The target was a DUF4276 family protein from Gordonia soli, and the binder was a 93-residue minibinder.

Target sequence: MTRVIVEGPSDRGMAEAVLREAGQKVGSITVRGGKTKIDPLLSSYNRAARHSPLIVFRDTDTKCPLELRKYLTHDVEDMAPGFMLRLVHPMTEGWLLSDKYGFARYFHVSPGKIPTDTGSLVDAKSTLLALCMKSTSRDIRAEVVRKDGKTGPLYTDHLNEFASRYWDVAAASEQNDSLRRAVERIRVISAS

Starting binder sequence: SASEADLSPALRRQMRAGDGPGEYPRLLQAYLRAMQEQWRRRSSARGAERREADRLYALLRRIYRRTKRKLDRLMARDPAFAREAEAEARRLQ

Folding the sequences together gives this model.
Amino acid sequence: MTRVIVEGPSDRGMAEAVLREAGQKVGSITVRGGKTKIDPLLSSYNRAARHSPLIVFRDTDTKCPLELRKYLTHDVEDMAPGFMLRLVHPMTEGWLLSDKYGFARYFHVSPGKIPTDTGSLVDAKSTLLALCMKSTSRDIRAEVVRKDGKTGPLYTDHLNEFASRYWDVAAASEQNDSLRRAVERIRVISAS
Amino acid sequence: SASEADLSPALRRQMRAGDGPGEYPRLLQAYLRAMQEQWRRRSSARGAERREADRLYALLRRIYRRTKRKLDRLMARDPAFAREAEAEARRLQ
Repeated sequence: MTRVIVEGPSDRGMAEAVLREAGQKVGSITVRGGKTKIDPLLSSYNRAARHSPLIVFRDTDTKCPLELRKYLTHDVEDMAPGFMLRLVHPMTEGWLLSDKYGFARYFHVSPGKIPTDTGSLVDAKSTLLALCMKSTSRDIRAEVVRKDGKTGPLYTDHLNEFASRYWDVAAASEQNDSLRRAVERIRVISAS
Repeated sequence: SASEADLSPALRRQMRAGDGPGEYPRLLQAYLRAMQEQWRRRSSARGAERREADRLYALLRRIYRRTKRKLDRLMARDPAFAREAEAEARRLQ
């Protein structure tokens, strides 16, 4: 029903959960491999959205969401009602951390160590990895993050499982403004 | 729940292969690939097919963990085994 574009494979579960919370059915999720692959295609996505709804999730990477939206859409003509660009501020990991009790429970970390203001995080991915390095679960420590601080062999799998099955989107929306806006705006897209 | 009999014939053959230091990293990679396949299958599946993908994913993750723990114990006991296993893991990246 609704086509979804995301940057990376670890964003699939977030997109499913957000659309489900907003009462929308996912038709497809396409992973584009980052902002440099998404940004040049926004006009094409707008044209495609004239035929069926299409939502793009794109991280702000801490840039100002208002200024970034203007920059990204300056040459997108005749914005289609079915086209939606959702700016993820600062990135998917920040949205996931915004349900601190659900995150803490799944990843076996202290909820008190999770930053309160996820919208201000400079690097939410590094924050998530640092939390998981100190997880009380051997499996989380071995699978989510490597000893050198890079993503572990099951990073994508854990983020998608948490997001799709355990992430409390409603609670997270109360703590992160771009997530709240995303759920509100997606909720009103017409299903055909 | 899913059982090992539900895994592909190729993966089952690889699970029965010898337990040398090169075989463990290759087997772990095969499990990760199989898990990714089940996640992709789940995203487009409904009903029984979706439930089967979830069961196979959970099984593969349990087997991955069991195999990884066994590899870690072998590497802790035998430095030459560990060097060869690590070299193969790097080659696979």

Every structure and every change in binding reported here was computed, not measured: each change reflects how favorably a structure prediction model rated that variant's interface.

## Trial 1: Arg65 to glutamate

Relative to the starting sequence, which served as the first parent sequence, glutamate in place of Arg65 made the predicted interaction with the target much weaker. Arg65 sat on the binder's third helix, where it packed against the target's Asp139 and Glu143 and formed salt bridges with both. With glutamate there, the model could not place the binder reliably. The likely reason is charge: the substitution put a negative side chain in front of two negative target residues. Arg65 was kept.

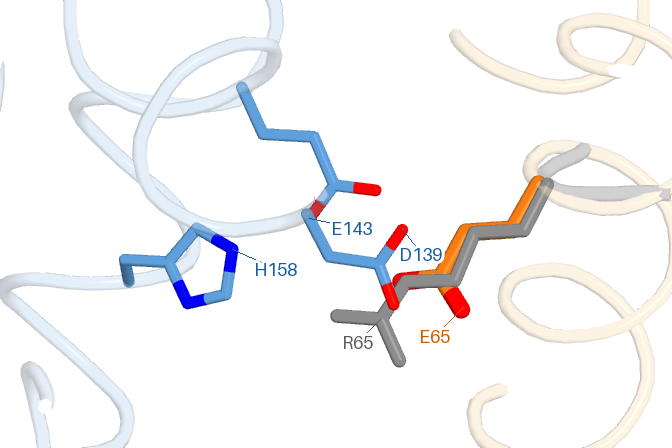
Close-up of glutamate in place of Arg65, laid onto the earlier pose, with the old side chain in gray, the new one in orange and the target's Asp139, Glu143 and His158 in blue. The close-ups each come from a single predicted structure, whose polar contacts are dashed; the text goes by what most predictions agree on, which may be fewer bonds.

## Trial 2: Arg69 to histidine

The variant with histidine in place of Arg69 was predicted to grip the target more tightly than before. Arg69, one helical turn beyond Arg65, had formed a salt bridge with the target's Asp139 but also lay close to the target's Arg138, a like charge. His69 hydrogen-bonded to both residues and packed on Arg138, while the binder's Tyr64 lost its contact with the target's Leu154. Histidine probably eased the repulsion from Arg138 while still offering a polar partner to Asp139. The substitution was carried forward into the parent sequence.

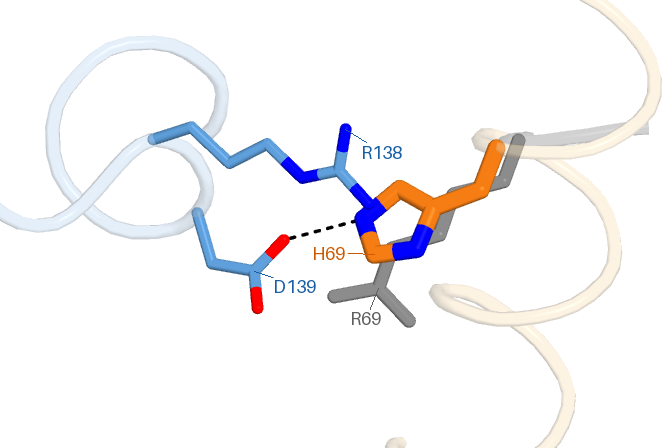
Close-up of histidine in place of Arg69, with the target's Arg138 and Asp139.

## Trial 3: His69 to aspartate

Judged against the parent sequence, the variant with aspartate in place of His69 had a far looser predicted hold on the target. The histidine's hydrogen bonds to Arg138 and Asp139 and its packing on Arg138 had no dependable replacement, because the binder no longer settled into a trustworthy position. Aspartate could in principle have paired with Arg138, but it also brought a negative charge up to Asp139, and that repulsion may have dominated. His69 was retained.

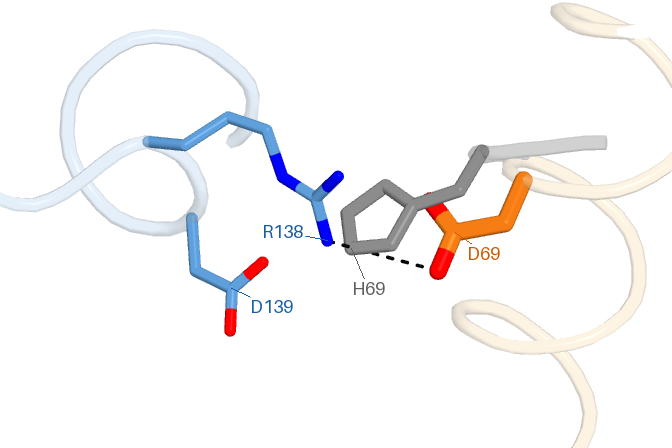
Close-up of aspartate in place of His69, with the target's Arg138 and Asp139.

## Trial 4: Trp39 to glutamate

Applied to this binder, glutamate in place of Trp39 was predicted to be strongly detrimental to binding the target. Trp39, on the second helix, had packed against the target's Asn160 and Glu161. The glutamate variant gave no reliable placement on the target. The substitution removed a broad aromatic surface, which is the likeliest cause of the loss; a negative charge near Glu161 would not have helped. The parent sequence kept its tryptophan.

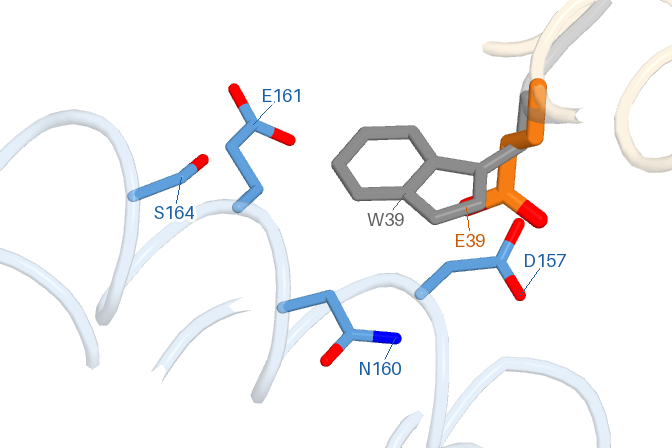
Close-up of glutamate in place of Trp39, laid onto the earlier pose, with the target's Asp157, Asn160, Glu161 and Ser164.

## Trial 5: Tyr57 to lysine

The complex formed by the target and the binder bearing lysine in place of Tyr57 was likely no different in strength from that of the parent sequence. Tyr57, on the third helix, had packed on the target's Asp157 and hydrogen-bonded to it. Lys57 held no lasting contact, and the binder shifted. Trp39 exchanged its packing on Asn160 for contacts with Leu154, Asp157 and His158, while Arg61 lost its salt bridge with Glu161 and Arg65 its packing on Asp139. These gains and losses may have roughly cancelled. The substitution was not carried forward.

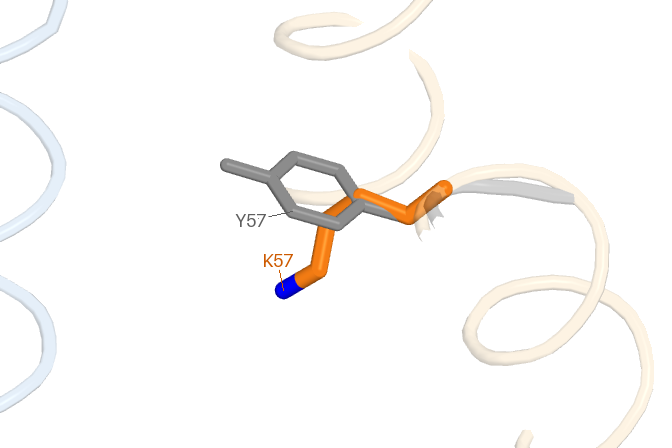
Close-up of lysine in place of Tyr57, with the old binder laid onto the new pose and no target residue near enough to be drawn.

## Trial 6: Met35 to leucine

Predicted binding after leucine replaced Met35 was weaker. Met35, on the second helix, had packed against the target's Leu154. Leu35 made only slight contact with Leu154 and Asp157, even though Tyr64 regained its packing on Leu154. Both side chains are hydrophobic, so the difference probably lay in shape: methionine is longer and more flexible, and could cover Leu154 more fully. Met35 stayed in the parent sequence.

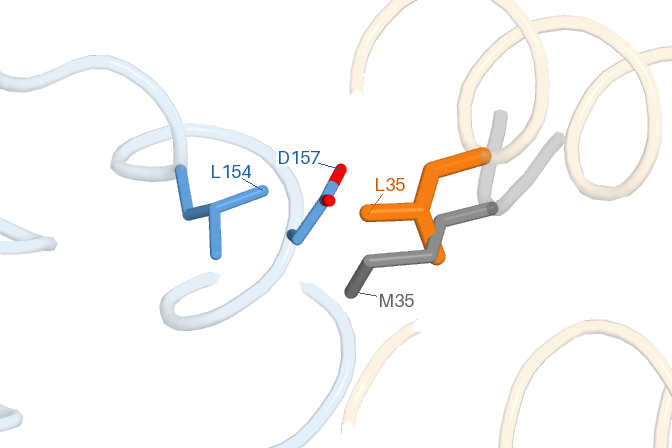
Close-up of leucine in place of Met35, with the target's Leu154 and Asp157.

## Trial 7: Tyr57 to lysine with Ile63 to leucine

Relative to the parent sequence, lysine in place of Tyr57 together with leucine in place of Ile63 made the predicted interaction with the target much stronger. Lys57 only grazed the target's Glu161, and residue 63, also on the third helix, had no steady target contact before or after. The gains came elsewhere: Trp39 hydrogen-bonded to Asp157, Ser43 hydrogen-bonded to the target's Arg12, and Arg40 packed on Arg12. His69 lost its contacts with Arg138 and Asp139.

Lysine alone had been neutral in the same parent, so the improvement depended on adding Leu63, at least alongside Lys57. The contacts do not show how; an indirect effect on the binder's own packing is possible. Both substitutions were carried forward.

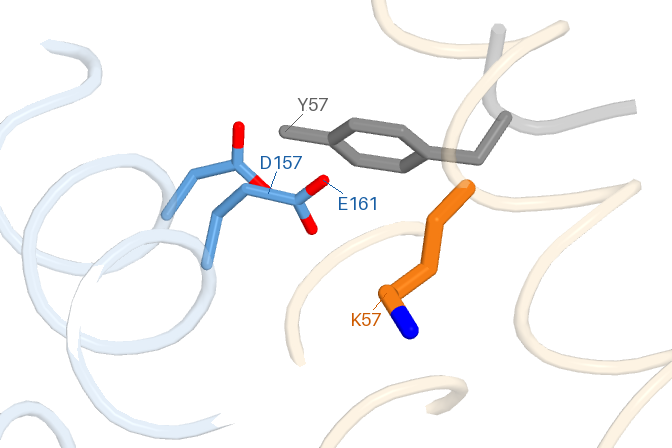
Close-up of lysine in place of Tyr57 from the paired variant, with the target's Asp157 and Glu161.

## Trial 8: Arg61 to histidine

The variant with histidine in place of Arg61 was predicted to have a much looser grip on the target than before. Arg61, on the third helix, had formed salt bridges with the target's Asp157 and Glu161. His61 instead hydrogen-bonded to Glu143. Arg40 also lost its packing on Arg12, and Ser43 its packing on Ile29. Histidine is shorter than arginine and often uncharged, so it was probably a poor substitute between two acidic residues. Arg61 was kept.

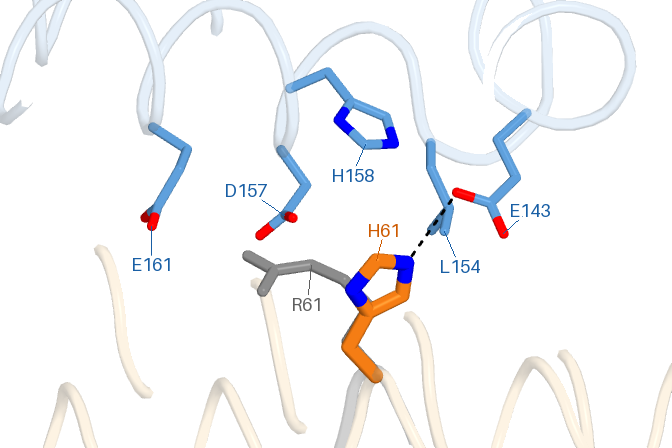
Close-up of histidine in place of Arg61, with the target's Glu143, Leu154, Asp157, His158 and Glu161.

## Trial 9: Arg46 to tyrosine

Judged against the parent sequence, the variant with tyrosine in place of Arg46 had a far looser predicted hold on the target. Arg46 lay in the loop between the second and third helices and packed on the target's Met1. Tyr46 found no steady contact, and the binder adopted a different pose. Losing one contact with Met1 does not obviously account for so large a change, and the contacts offer no fuller explanation. The parent sequence was unchanged.

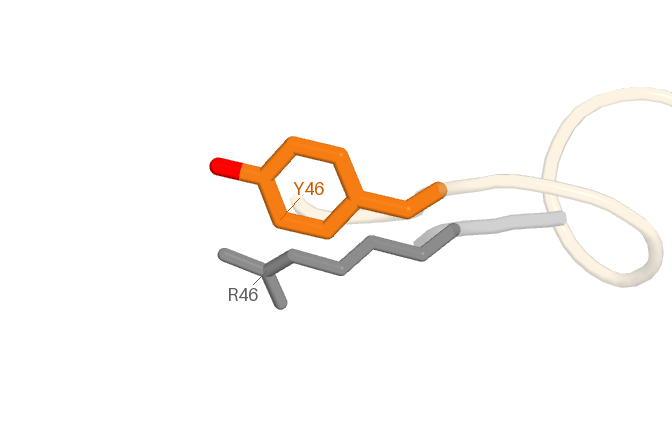
Close-up of tyrosine in place of Arg46, with the old binder laid onto the new pose and no target residue near enough to be drawn.

## Trial 10: Ser44 to alanine

Applied to this binder, alanine in place of Ser44 was predicted to be strongly detrimental to binding the target. Ser44, near the end of the second helix, had made only slight contact with the target's Gly27, and Ala44 made none that lasted. The binder shifted: Gln36 and Trp39 gained packing on Leu154, and Trp39 also packed on Asp157. In exchange, Trp39 lost its hydrogen bond to Asp157 and its packing on Asn160, and Arg40 lost Arg12. Why removing one small hydroxyl group should cost so much is not clear from these contacts. Ser44 was retained.

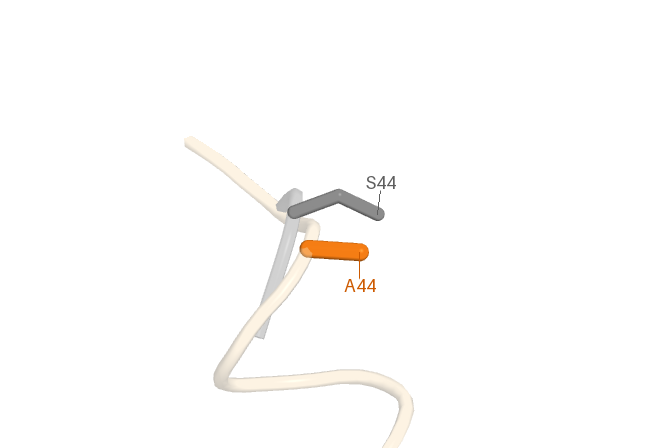
Close-up of alanine in place of Ser44, with the old binder laid onto the new pose and no target residue near enough to be drawn.

## Trial 11: Tyr64 to leucine with Arg65 to histidine

The complex formed by the target and the binder bearing leucine in place of Tyr64 and histidine in place of Arg65 was likely much looser than with the parent sequence. Tyr64 had packed on the target's Pro153 and Leu154; Leu64 had no steady contact. His65 still hydrogen-bonded to Asp139 and Glu143 and packed on Arg138 and Asp139, but in a different overall pose. The pair probably sacrificed both aromatic surface and firm positive charge, though the trial cannot divide the loss between them. Neither substitution was kept.

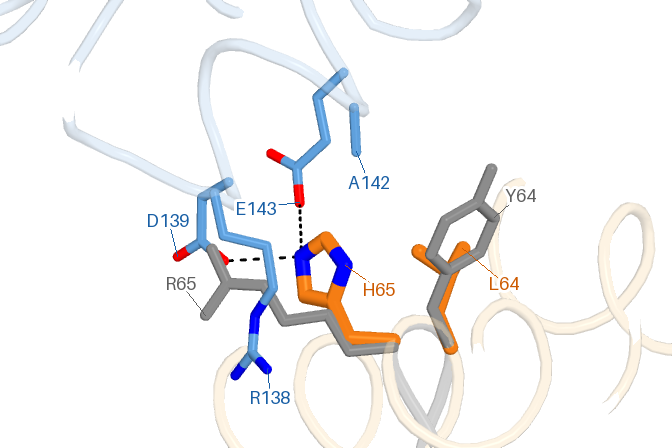
Close-up of histidine in place of Arg65 and leucine in place of Tyr64, with the old binder laid onto the new pose and the target's Arg138, Asp139, Ala142 and Glu143.

## Trial 12: Lys57 to leucine

Predicted binding after leucine replaced Lys57 was much weaker. Lys57 had touched the target's Glu161 only lightly, yet Leu57 made no lasting contact and the binder settled in a different pose. The lysine's positive charge may have mattered more than its modest contact suggested, since Asp157 and Glu161 are both nearby and a leucine offers them nothing polar. Lys57 stayed.

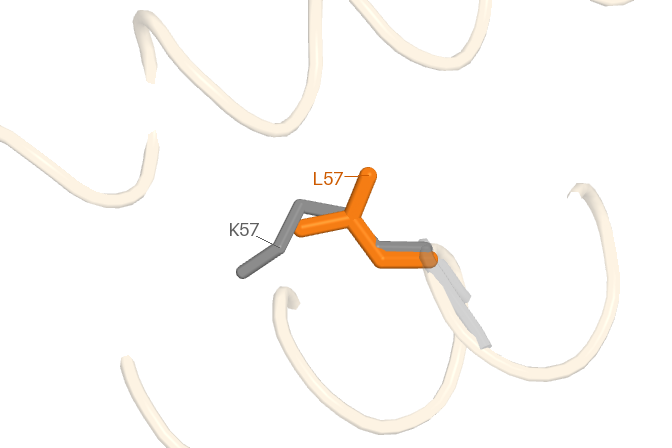
Close-up of leucine in place of Lys57, with the old binder laid onto the new pose and no target residue near enough to be drawn.

## Trial 13: Asp54 to histidine with Tyr64 to methionine

Relative to the parent sequence, histidine in place of Asp54 together with methionine in place of Tyr64 made the predicted interaction with the target much weaker. Asp54, on the third helix, had formed a salt bridge with the target's Arg165, and Tyr64 had packed on Pro153 and Leu154. The model found no dependable placement for the double variant. Loss of the negative charge facing Arg165 is one plausible contributor, but the two effects were not separated. Both original residues were kept.

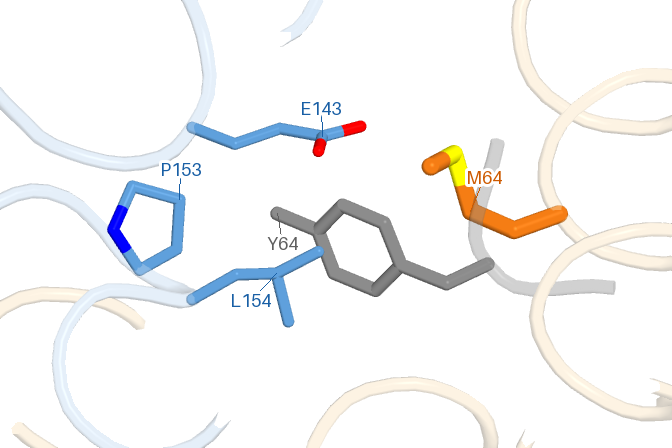
Close-up of methionine in place of Tyr64, laid onto the earlier pose, with the target's Glu143, Pro153 and Leu154.

## Trial 14: Asp54 to glutamate with Tyr64 to phenylalanine

The variant with glutamate in place of Asp54 and phenylalanine in place of Tyr64 was predicted to have a much looser grip on the target than before. These were conservative substitutions: glutamate kept the negative charge that had paired with Arg165, and phenylalanine kept the aromatic ring that had packed on Pro153 and Leu154. Even so, the binder's placement became unreliable. The contacts do not explain why, and neither change can be blamed alone. The parent sequence stood.

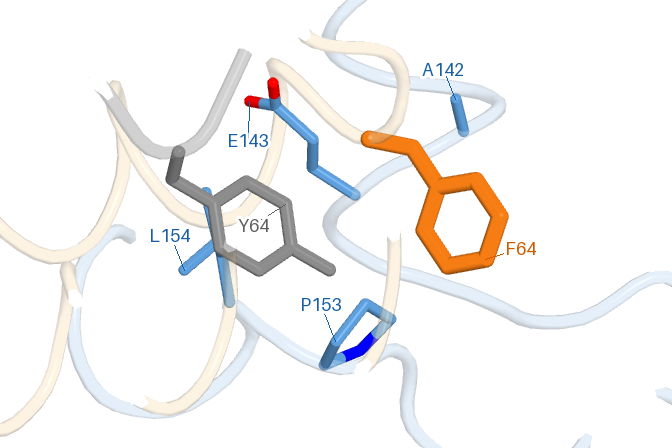
Close-up of phenylalanine in place of Tyr64, laid onto the earlier pose, with the target's Ala142, Glu143, Pro153 and Leu154.

## Trial 15: Arg40 to alanine

Judged against the parent sequence, the variant with alanine in place of Arg40 had a firmer predicted hold on the target. Arg40, on the second helix, had packed on the target's Arg12. Ala40 barely reached that residue, while Lys57 gained both packing on Asp157 and a salt bridge with it. Removing one of two neighboring positive charges probably relieved some repulsion. The substitution was carried forward.

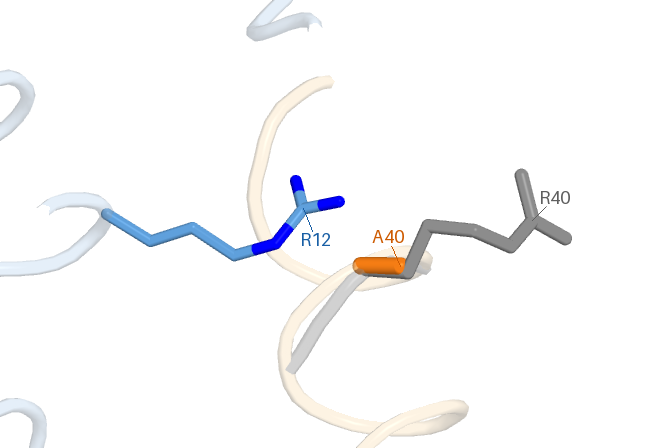
Close-up of alanine in place of Arg40, with the target's Arg12.

## Trial 16: Trp39 to lysine

Applied to this binder, lysine in place of Trp39 was predicted to be strongly detrimental to binding the target. Trp39 had hydrogen-bonded to Asp157 and packed on Asn160 and Glu161. Lys39 hydrogen-bonded instead to Thr151 and to the backbone of Thr151 and Gly152, in a different pose. Glutamate had also failed to replace this tryptophan in the predictions, so loss of the aromatic surface is a better explanation than either charge. Trp39 was kept.

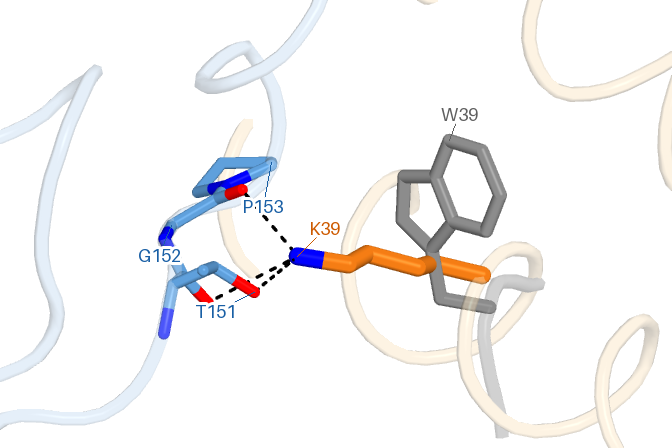
Close-up of lysine in place of Trp39, with the old binder laid onto the new pose and the target's Thr151, Gly152 and Pro153.

## Trial 17: Arg65 to tyrosine

The complex formed by the target and the binder bearing tyrosine in place of Arg65 was likely much looser than with the parent sequence. Arg65 had packed on, and formed salt bridges with, both Asp139 and Glu143. Tyr65 packed on and hydrogen-bonded to Glu143 alone. Leu32 lost its packing on Leu154, Ser43 its hydrogen bond to Arg12, and Lys57 its packing on Asp157. An uncharged tyrosine probably could not replace arginine's attraction to two acidic residues. Arg65 was kept.

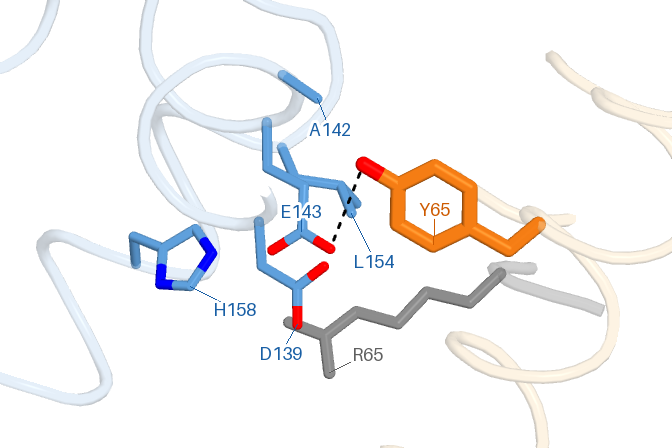
Close-up of tyrosine in place of Arg65, with the target's Asp139, Ala142, Glu143, Leu154 and His158.

## The overall best sequence

The best design was the parent sequence left after the last trial. It carried histidine at position 69, lysine at 57, leucine at 63 and alanine at 40, and its predicted binding was much stronger than that of the starting sequence.

Final binder sequence: SASEADLSPALRRQMRAGDGPGEYPRLLQAYLRAMQEQWARRSSARGAERREADRLKALLRRLYRRTKHKLDRLMARDPAFAREAEAEARRLQ

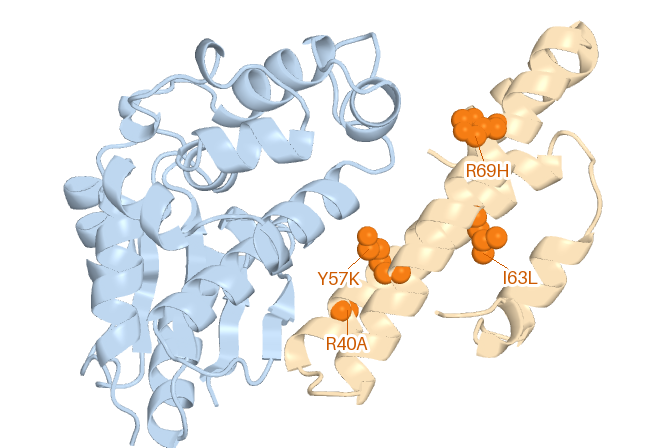
The whole final complex, with the target in pale blue, the binder in pale orange and the side chains that differ from the start as orange spheres.

## What this target favored in a binder

The predictions favored positive side chains on the binder's third helix, facing the target's acidic residues. Arg65 answered Asp139 and Glu143, and glutamate or tyrosine there was much worse. Arg61 answered Asp157 and Glu161, and histidine fell well short. At position 57, lysine matched tyrosine when tested alone and was part of the much stronger pair with Leu63, whereas leucine was poor.

The second helix needed aromatic and flexible hydrophobic surface. Trp39 covered Asn160 and Glu161 and could not be exchanged for either charged residue tried. Met35 suited Leu154 better than leucine did. Tyr64, on the third helix, also covered Leu154, along with Pro153. It appeared worth keeping, as did Asp54 opposite Arg165, but their replacements were tested only in combinations.

Positive charge was less welcome beside the target's own arginines. Alanine was preferred to arginine at position 40, near Arg12, and histidine to arginine at 69, near Arg138, although His69 later lost its target contacts. Acidic side chains at 65 and 69, near Asp139, were best avoided.

Arg46 and Ser44 also seemed best left alone, for reasons the contacts did not settle. Leu63 showed that a residue without steady target contact can still matter.